Target, anthranilate phosphoribosyltransferase from Dubosiella newyorkensis: MLYAPNHHPAMKYAAPVRKELKIPTIFNILGPLTNPAQATTQVMGVFSKDLVETMAHVLSRLGVKRGLVVYGLDGLDEISMSDATYVCEIDQGQFHTYTIEPEQFGYERQPREALVGGNAQENAKITLDILQGKERGAKRQAVCLNAGAALYAANKVNSLLEGVRLAERQLDSFAPYNILQKMIEASYA

Starting design, a 92-residue minibinder: SISEIIELLEKLYKIVEKRSKKDPDLKKAEPYVKEGIDYAKKSESSSSSSSSERRKNLEKAKKAFEKAYRKSENKELLGLFVALVNLALEEQ

Predicted starting complex, target first:
């Protein structure tokens, strides 16, 4: 998104490709709403398990005060709906490593096929369907897991579970949909 | 500290070394990452002599890491070396 307003030192080097699921990057819309003044918080997916802890230390050294580095054990560089996710949490220079599973949030694991998107037009429709409450299956759940992690990293809640529940409530409020509409309007100015 | 940054560079290098055995694209960059690591480690040993010599070695490490970055499509992983050595140069 060309409208990333924060000059975080690690942003150029900490934004790996996250297109395996082809779910639109709704997190870029939710991030500014949850963290407009806190450029030092972040959730970052990595492409191998052995990079998780090292990346967390690298990001902390590059200025990230609160963050989660995540690796889906099915190979995903996001929090996974299909497998457990390996996590290293950054908290003011302290590091906590743990594993999370969809079942901890009341979600059932889904086959990877249920999370596959499509071309750009299909992914845009999927995004709108999630924001409008029309898509309520695995793709919505994946969004809520990852957005919930961002909310937790931003200190909006005290646990990942509370973060996921807040993300669900945010989607149901249509606030993210309204923000997207405003961003689209601004891009035609 | 600079020694903490060099420790992180070494940990990242072990990942590059391991993955380069299975990734021919990353293998093209691996010798230049190793060169950069060698210069970064040299900057620590030269810290007892002068800050000017430490900076010279870190600049050589930076050039090696930038070359590695250009040789491979693994931009995200290789970019971390450039970011960390730039941080070391700012702190030195």
């Amino acid at each position: 998104m060309l409208y990333a307003p924060n000059h975080h030192p690690a942003m150029k080097y900490a934004a790996p490709v996250r297109k395996e699921l082809k779910i639109p990057t709704i997190f870029n819309i939710l991030g500014p709403l949850t963290n407009p003044a806190q450029a030092t918080t972040q959730v970052m997916g990595v492409f191998s398990k052995d990079l998780v802890e090292t990346m967390a230390h690298v990001l902390s050294r590059l200025g990230v005060k609160r963050g989660l580095v995540v690796y889906g054990l099915d190979g995903l560089d996001e929090i996974s709906m299909s497998d457990a996710t390996y996590v290293c949490e950054i908290d003011q220079g302290q590091f906590h490593t743990y594993t999370i599973e969809p079942e901890q949030f009341g979600y059932e694991r889904q086959p990877r096929e249920a999370l596959v998107g499509g071309n750009a037009q299909e992914n845009a429709k999927i995004t709108l369907d999630i924001l409008q409450g029309k898509e309520r299956g695995a793709k919505r759940q994946a969004v809520c897991l990852n957005a919930g992690a961002a909310l937790y990293a931003a200190n909006k809640v005290n646990s990942l579970l509370e973060g996921v529940r807040l993300a669900e409530r945010q989607l149901d409020s249509f606030a993210p949909y309204n923000i997207l509409q405003k961003m689209i309007e601004a891009s035609y100015a | 500290s600079i020694s903490e940054i060099i420790e992180l560079l070494e940990k990242l290098y072990k990942i590059v070394e391991k993955r380069s055995k299975k990734d021919p694209d990353l293998k093209k960059a691996e010798p230049y990452v190793k060169e950069g690591i060698d210069y970064a480690k040299k900057s620590e040993s030269s810290s007892s002599s002068s800050s000017s010599e430490r900076r010279k070695n870190l600049e050589k490490a930076k050039k090696a890491f930038e070359k590695a970055y250009r040789k491979s499509e693994n931009k995200e992983l290789l970019g971390l070396f450039v970011a960390l050595v730039n941080l070391a140069l700012e702190e030195q």

The target's site is mostly helical. It offers hydrophobic Leu51, Met55, Val58 and Leu62, polar Thr54 and His57, and charged Asp50 and Arg61, with Phe47 on a nearby loop. The binder meets it with helices 1 and 4.

Every structure and outcome here comes from computational prediction, not measurement. Each variant is compared with the working design, the best so far, and its mutations carry forward only if it does better.

## Position 4

Problem: Binder Glu4, on helix 1, forms a salt bridge with target Arg61. What is the predicted binding consequence of Glu4 to Leu?

Solution: Decline, and a large one. No reliable pose emerges, probably because leucine has no charge to pair with arginine.

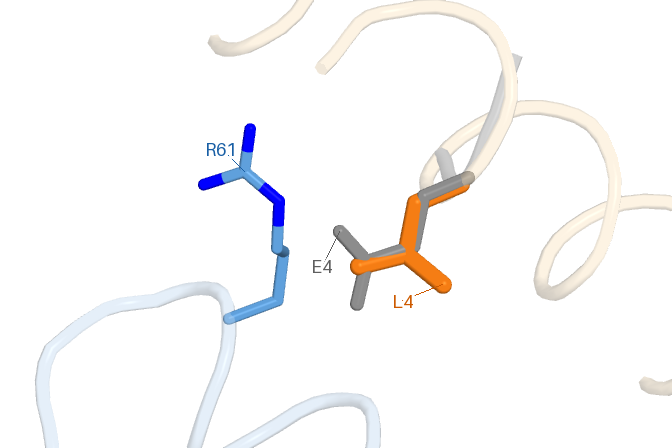
Glu4 to Leu near Arg61, overlaid on the earlier pose, with the old side chain gray, the new orange and target residues blue. In every panel, a dashed line is a polar contact in that particular model; a bond that most other predictions lack is treated as absent in the text.

## Position 84

Problem: Binder Leu84, on helix 4, rests against target Val58 and Leu62. What does Leu84 to Ser do to the modelled strength of the complex?

Solution: It weakens it greatly, leaving the binder's placement uncertain. Small, polar serine presumably leaves this hydrophobic patch uncovered.

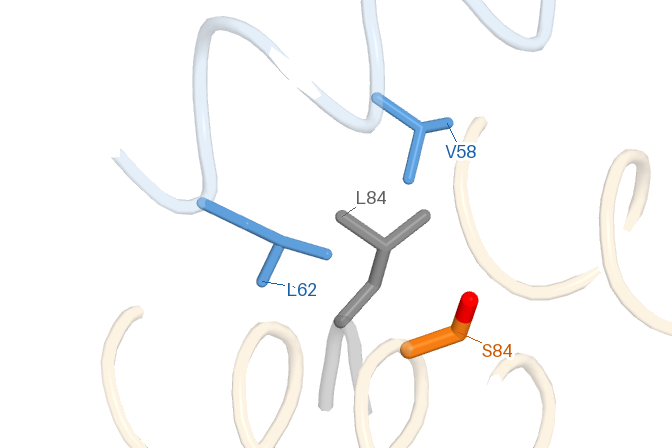
Leu84 to Ser, with target Val58 and Leu62.

## Positions 4, 12 and 19

Problem: On binder helix 1, Glu4 pairs with target Arg61, Leu12 touches Thr54 and Val58, and Arg19 lies against Phe47. How does predicted binding shift, if at all, with Glu4 to Asp, Leu12 to Gly and Arg19 to Lys?

Solution: It shifts far downward, with no dependable pose. Glycine removes a side chain and destabilizes helices, making it a suspect, but this variant cannot separate the three mutations.

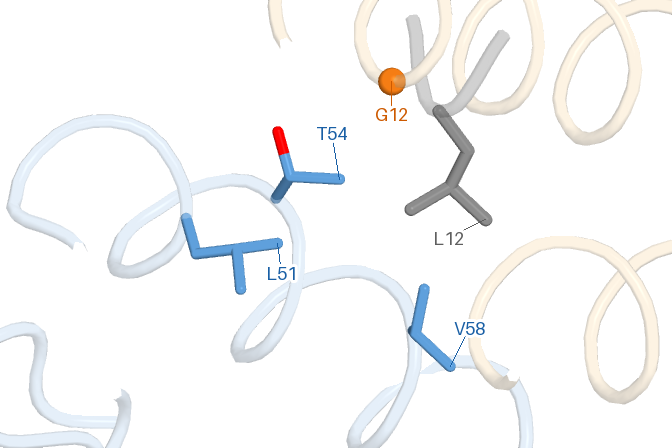
Leu12 to Gly, with target Leu51, Thr54 and Val58.

## Position 12

Problem: Binder Leu12 sits against target Thr54 and Val58. Should we consider Leu12 to Ile a downgrade in predicted binding?

Solution: Yes, a plain downgrade, and the pose becomes doubtful. Isoleucine is just as large but branches closer to the backbone, so shape seems to matter here.

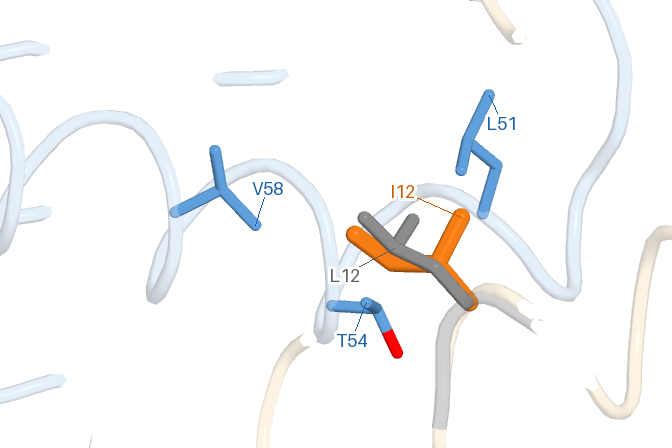
Leu12 to Ile near target Leu51, Thr54 and Val58, overlaid on the earlier pose.

## Position 80

Problem: Binder Leu80, on helix 4, contacts target Met55. True or false: Leu80 to Glu changes predicted binding very little.

Solution: False; it deteriorates sharply, and no convincing pose remains. Burying a charge against methionine is likely costly.

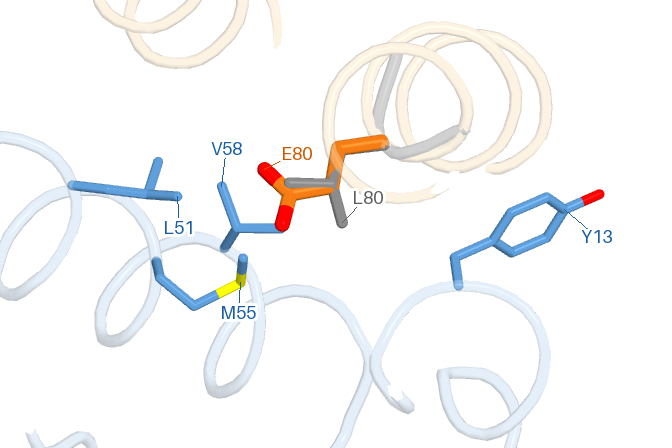
Leu80 to Glu near target Tyr13, Leu51, Met55 and Val58, overlaid on the earlier pose.

## Positions 5, 80 and 87

Problem: Binder Ile5 touches target Arg61, Leu80 touches Met55, and Leu87 touches Arg61 and Leu62. Before we order Ile5 to Met, Leu80 to Tyr and Leu87 to Phe together, do they hurt predicted binding?

Solution: Yes, it suffers badly, and the docking is unreliable. Two added rings may crowd the interface, though no single mutation can be blamed.

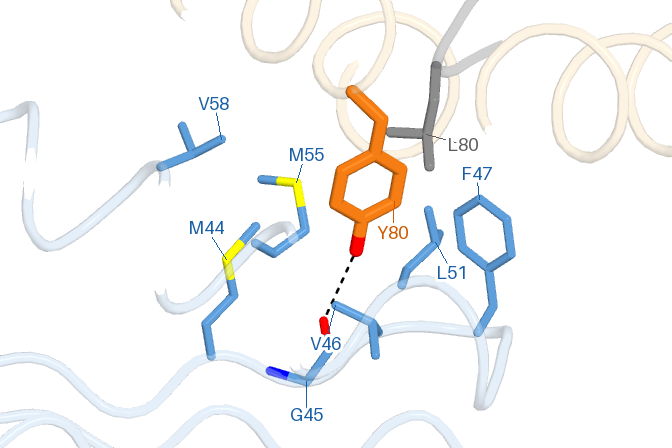
Leu80 to Tyr, with target residues including Phe47, Leu51, Met55 and Val58.

## Positions 12, 18 and 80

Problem: Binder Leu12 contacts target Thr54 and Val58, Lys18 forms a salt bridge with Asp50, and Leu80 meets Met55. Which word describes the predicted effect of Leu12 to Met, Lys18 to Asn and Leu80 to Trp?

Solution: Decline, a steep one, without a trustworthy pose. The lost charge, the bulky tryptophan and the flexible methionine could each contribute.

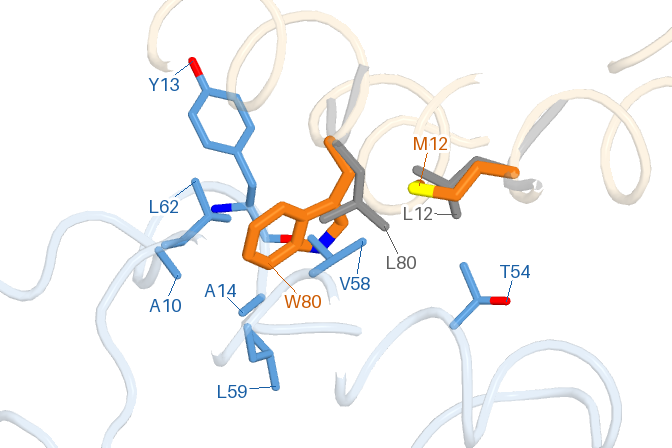
Leu80 to Trp and Leu12 to Met near target Tyr13, Thr54, Val58 and Leu62, overlaid on the earlier pose.

## Positions 4, 19 and 87

Problem: Binder Glu4 pairs with target Arg61, Arg19 touches Phe47, and Leu87 touches Arg61 and Leu62. What do Glu4 to Lys, Arg19 to Asp and Leu87 to Tyr do to the complex's computed strength?

Solution: They weaken it severely, and its geometry is uncertain. Lysine may repel Arg61, but the second charge reversal and the new ring could also matter.

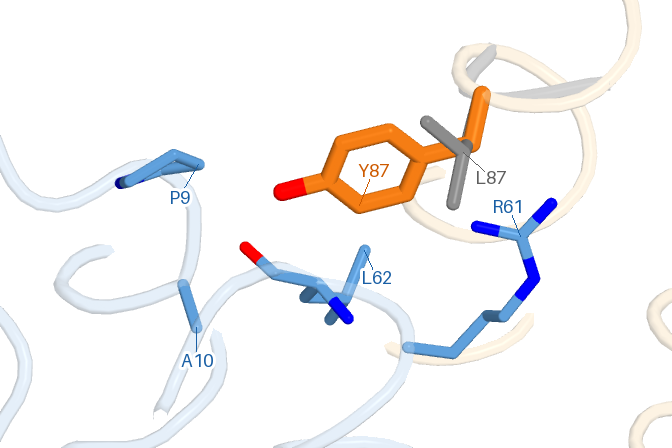
Leu87 to Tyr near target Pro9, Ala10, Arg61 and Leu62, overlaid on the earlier pose.

## Position 8

Problem: Binder Leu8, on helix 1, packs against target His57, Val58 and Arg61. Which way, if any, does Leu8 to Tyr move predicted binding?

Solution: It hardly moves, so Leu8 stays. Tyrosine keeps all three partners, while the pose shifts and binder Leu87 loses target Leu62. The ring apparently fits through rearrangement, without net benefit.

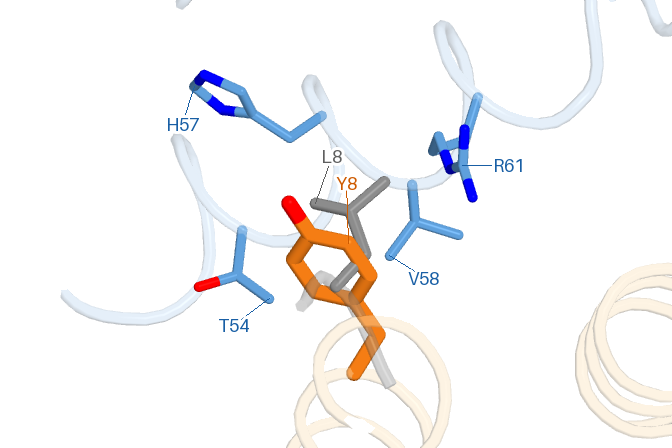
Leu8 to Tyr, with target Thr54, His57, Val58 and Arg61.

## Position 80 again

Problem: Binder Leu80 still lies against target Met55. Is Leu80 to Asn a predicted downgrade from the working design?

Solution: Yes, a large one, with no clear pose. Asparagine is neutral and near leucine in size, suggesting that polarity, even without charge, suits this spot poorly.

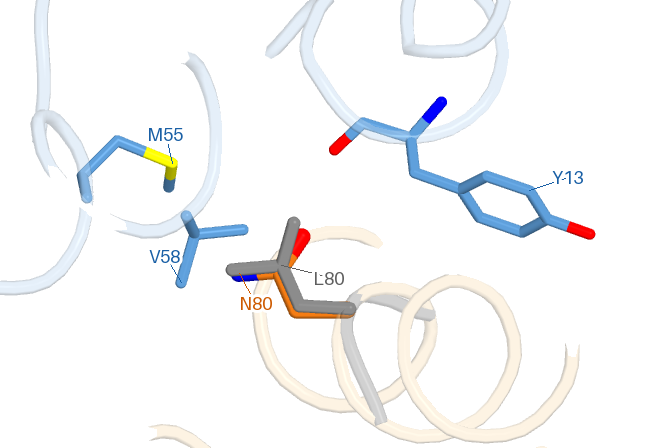
Leu80 to Asn near target Tyr13, Met55 and Val58, overlaid on the earlier pose.

## Positions 76, 80 and 91

Problem: On binder helix 4, Glu76 grazes target Phe47, Leu80 contacts Met55, and Glu91 forms a salt bridge with Arg61. True or false: Glu76 to Gln, Leu80 to His and Glu91 to Ser barely alter modelled binding.

Solution: False; it falls steeply, and the binder cannot be placed reliably. A polar residue at 80 fits the earlier pattern, though losing the salt bridge may contribute too.

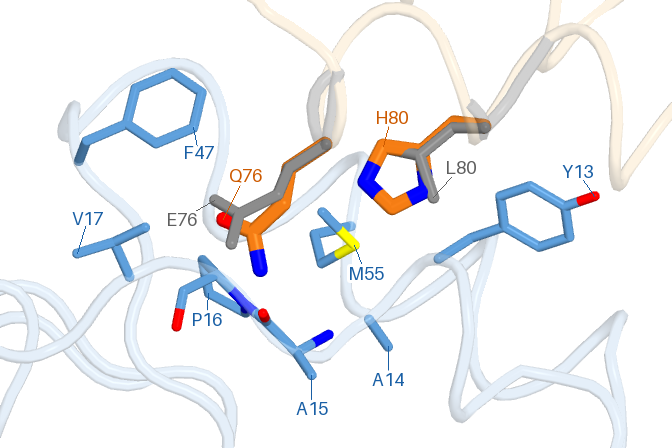
Glu76 to Gln and Leu80 to His near target Tyr13, Phe47 and Met55, overlaid on the earlier pose.

## Position 5

Problem: Binder Ile5, on helix 1, leans on target Arg61. Before Ile5 to Phe goes on the order sheet, is it expected to hurt binding?

Solution: Yes, greatly, and no credible pose is found. The ring may be too bulky beside an arginine that several binder residues share.

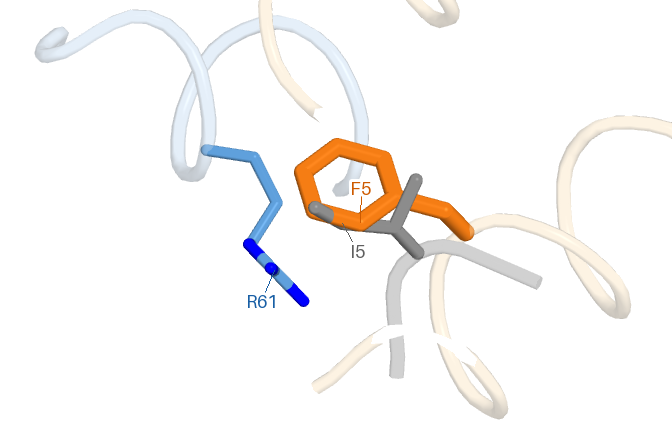
Ile5 to Phe, with target Arg61.

## Position 5 again

Problem: Binder Ile5 remains against target Arg61. What consequence does Ile5 to Val have for predicted binding?

Solution: None, essentially, so Ile5 stays. The pose shifts, but valine still touches Arg61. A compact, branched side chain seems sufficient.

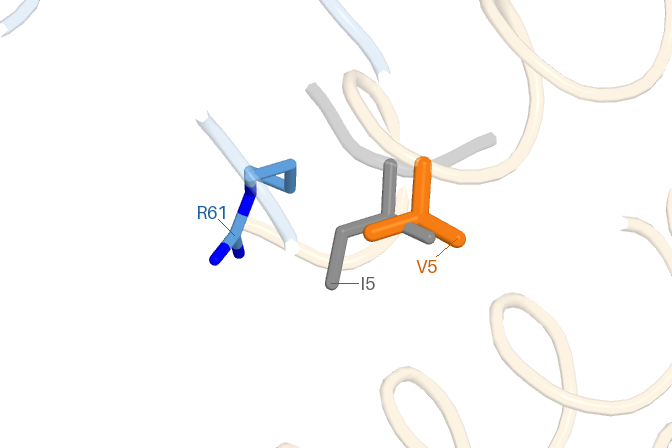
Ile5 to Val, with target Arg61.

## Position 4 again

Problem: Binder Glu4 is paired with target Arg61. What does Glu4 to Asp alone do to the predicted strength of the complex?

Solution: It strengthens it greatly, and this becomes the working design. Asp4 keeps the salt bridge and also packs against Arg61, while binder Leu80 gains target Val58. The shorter acid may allow closer seating. The earlier variant containing Asp4 therefore probably suffered from Gly12, Lys19 or both.

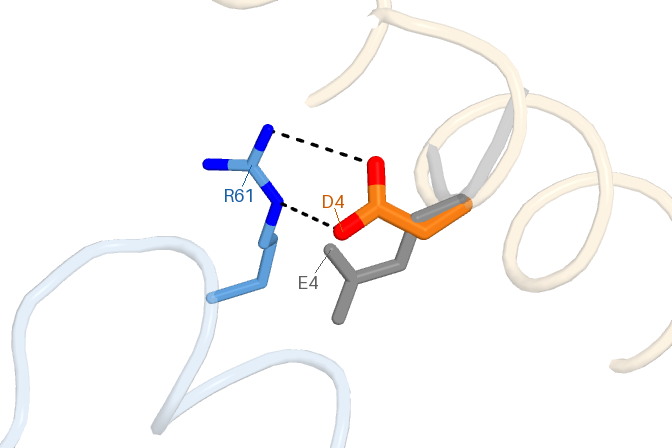
Glu4 to Asp near target Arg61, with the old binder overlaid on the new pose.

## Positions 70, 87 and 91

Problem: Binder Arg70, on helix 3, has no steady target contact; Leu87 now packs only against target Arg61, with which Glu91 pairs. How does computed binding shift with Arg70 to Lys, Leu87 to Glu and Glu91 to Gln?

Solution: It shifts far downward. Lys70 makes no stable contact, and Glu87 and Gln91 only brush Arg61. Binder Asp4 loses its packing and salt bridge there, and Leu80 loses Val58. An acid at 87 apparently cannot replace the original arrangement, though the mutations' shares are unresolved.

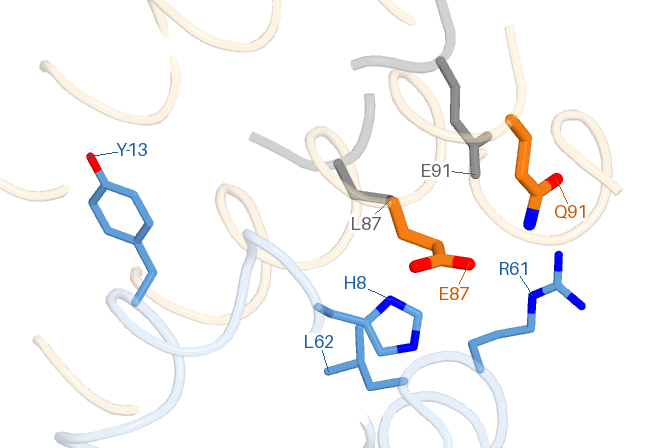
Leu87 to Glu and Glu91 to Gln, with target His8, Tyr13, Arg61 and Leu62.

## Positions 19, 48 and 76

Problem: In the working design, binder Arg19, loop residue Ser48 and Glu76 all lack steady target contacts. Should Arg19 to Gln, Ser48 to Ala and Glu76 to Thr count as a predicted downgrade?

Solution: No, a plain upgrade, and all three carry forward. The pose shifts, binder Gln19 and Leu77 pack against target Phe47, and Thr76 hydrogen-bonds to the backbone of target Thr25. Ala48 has no steady contact. The wider footprint plausibly helps, but no mutation earns individual credit.

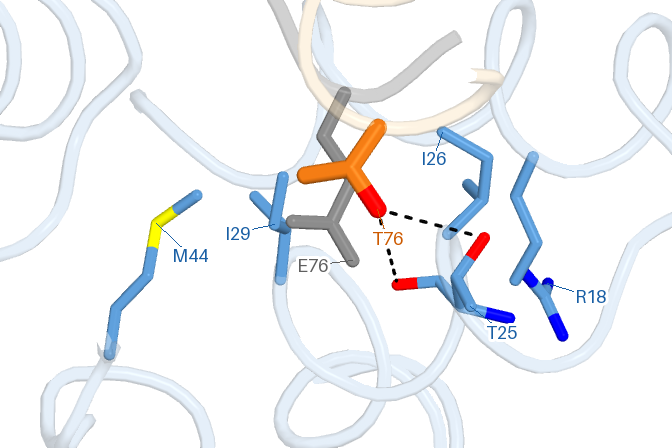
Glu76 to Thr, with target Arg18, Thr25, Ile26, Ile29 and Met44.

## Position 91

Problem: Binder Glu91 holds its salt bridge with target Arg61. True or false: Glu91 to Gln makes little difference to predicted binding.

Solution: False; it plainly worsens, so Glu91 stays. Gln91 hydrogen-bonds to Arg61, but binder Asp4 loses both its packing and its salt bridge. Glu91's charge may hold the arginine where Asp4 can reach it.

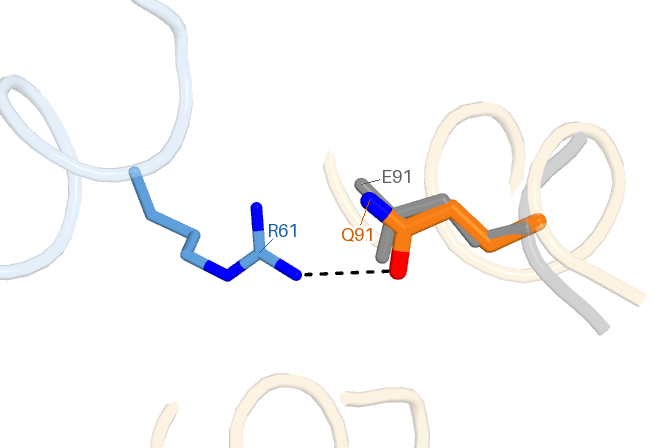
Glu91 to Gln near target Arg61, with the old binder overlaid on the new pose.

## What this target wants

The best design carries Glu4 to Asp, Arg19 to Gln, Ser48 to Ala and Glu76 to Thr. It is predicted to bind far better than the start, with a confidently modelled interface.

Final design: SISDIIELLEKLYKIVEKQSKKDPDLKKAEPYVKEGIDYAKKSESSSASSSSERRKNLEKAKKAFEKAYRKSENKTLLGLFVALVNLALEEQ

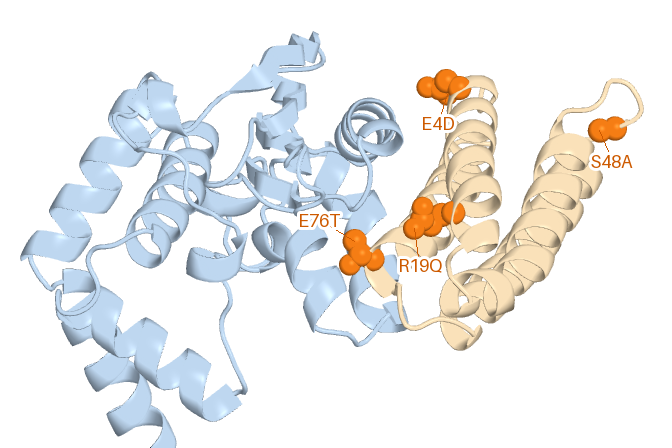
The final complex, with the target pale blue, the binder pale orange and side chains that differ from the start as orange spheres.

The predictions favor two binder acids at target Arg61, Asp4 and Glu91, alongside a compact Ile or Val at position 5. They favor leucines at binder positions 12, 80 and 84, covering target Thr54, Met55, Val58 and Leu62. Binder position 8 accepts Leu or Tyr, while Leu87 and the Lys18 bridge to target Asp50 remain, having changed only in combinations. At the edge, binder Gln19 and Leu77 against target Phe47, with Thr76 at Thr25, are favored as a set.

The predictions argue against neutralizing either acid, putting polar residues at 80 or 84, placing phenylalanine at 5, or swapping Leu12 even for isoleucine. Rings at 80 and 87 also look unpromising, although they appear only alongside other mutations.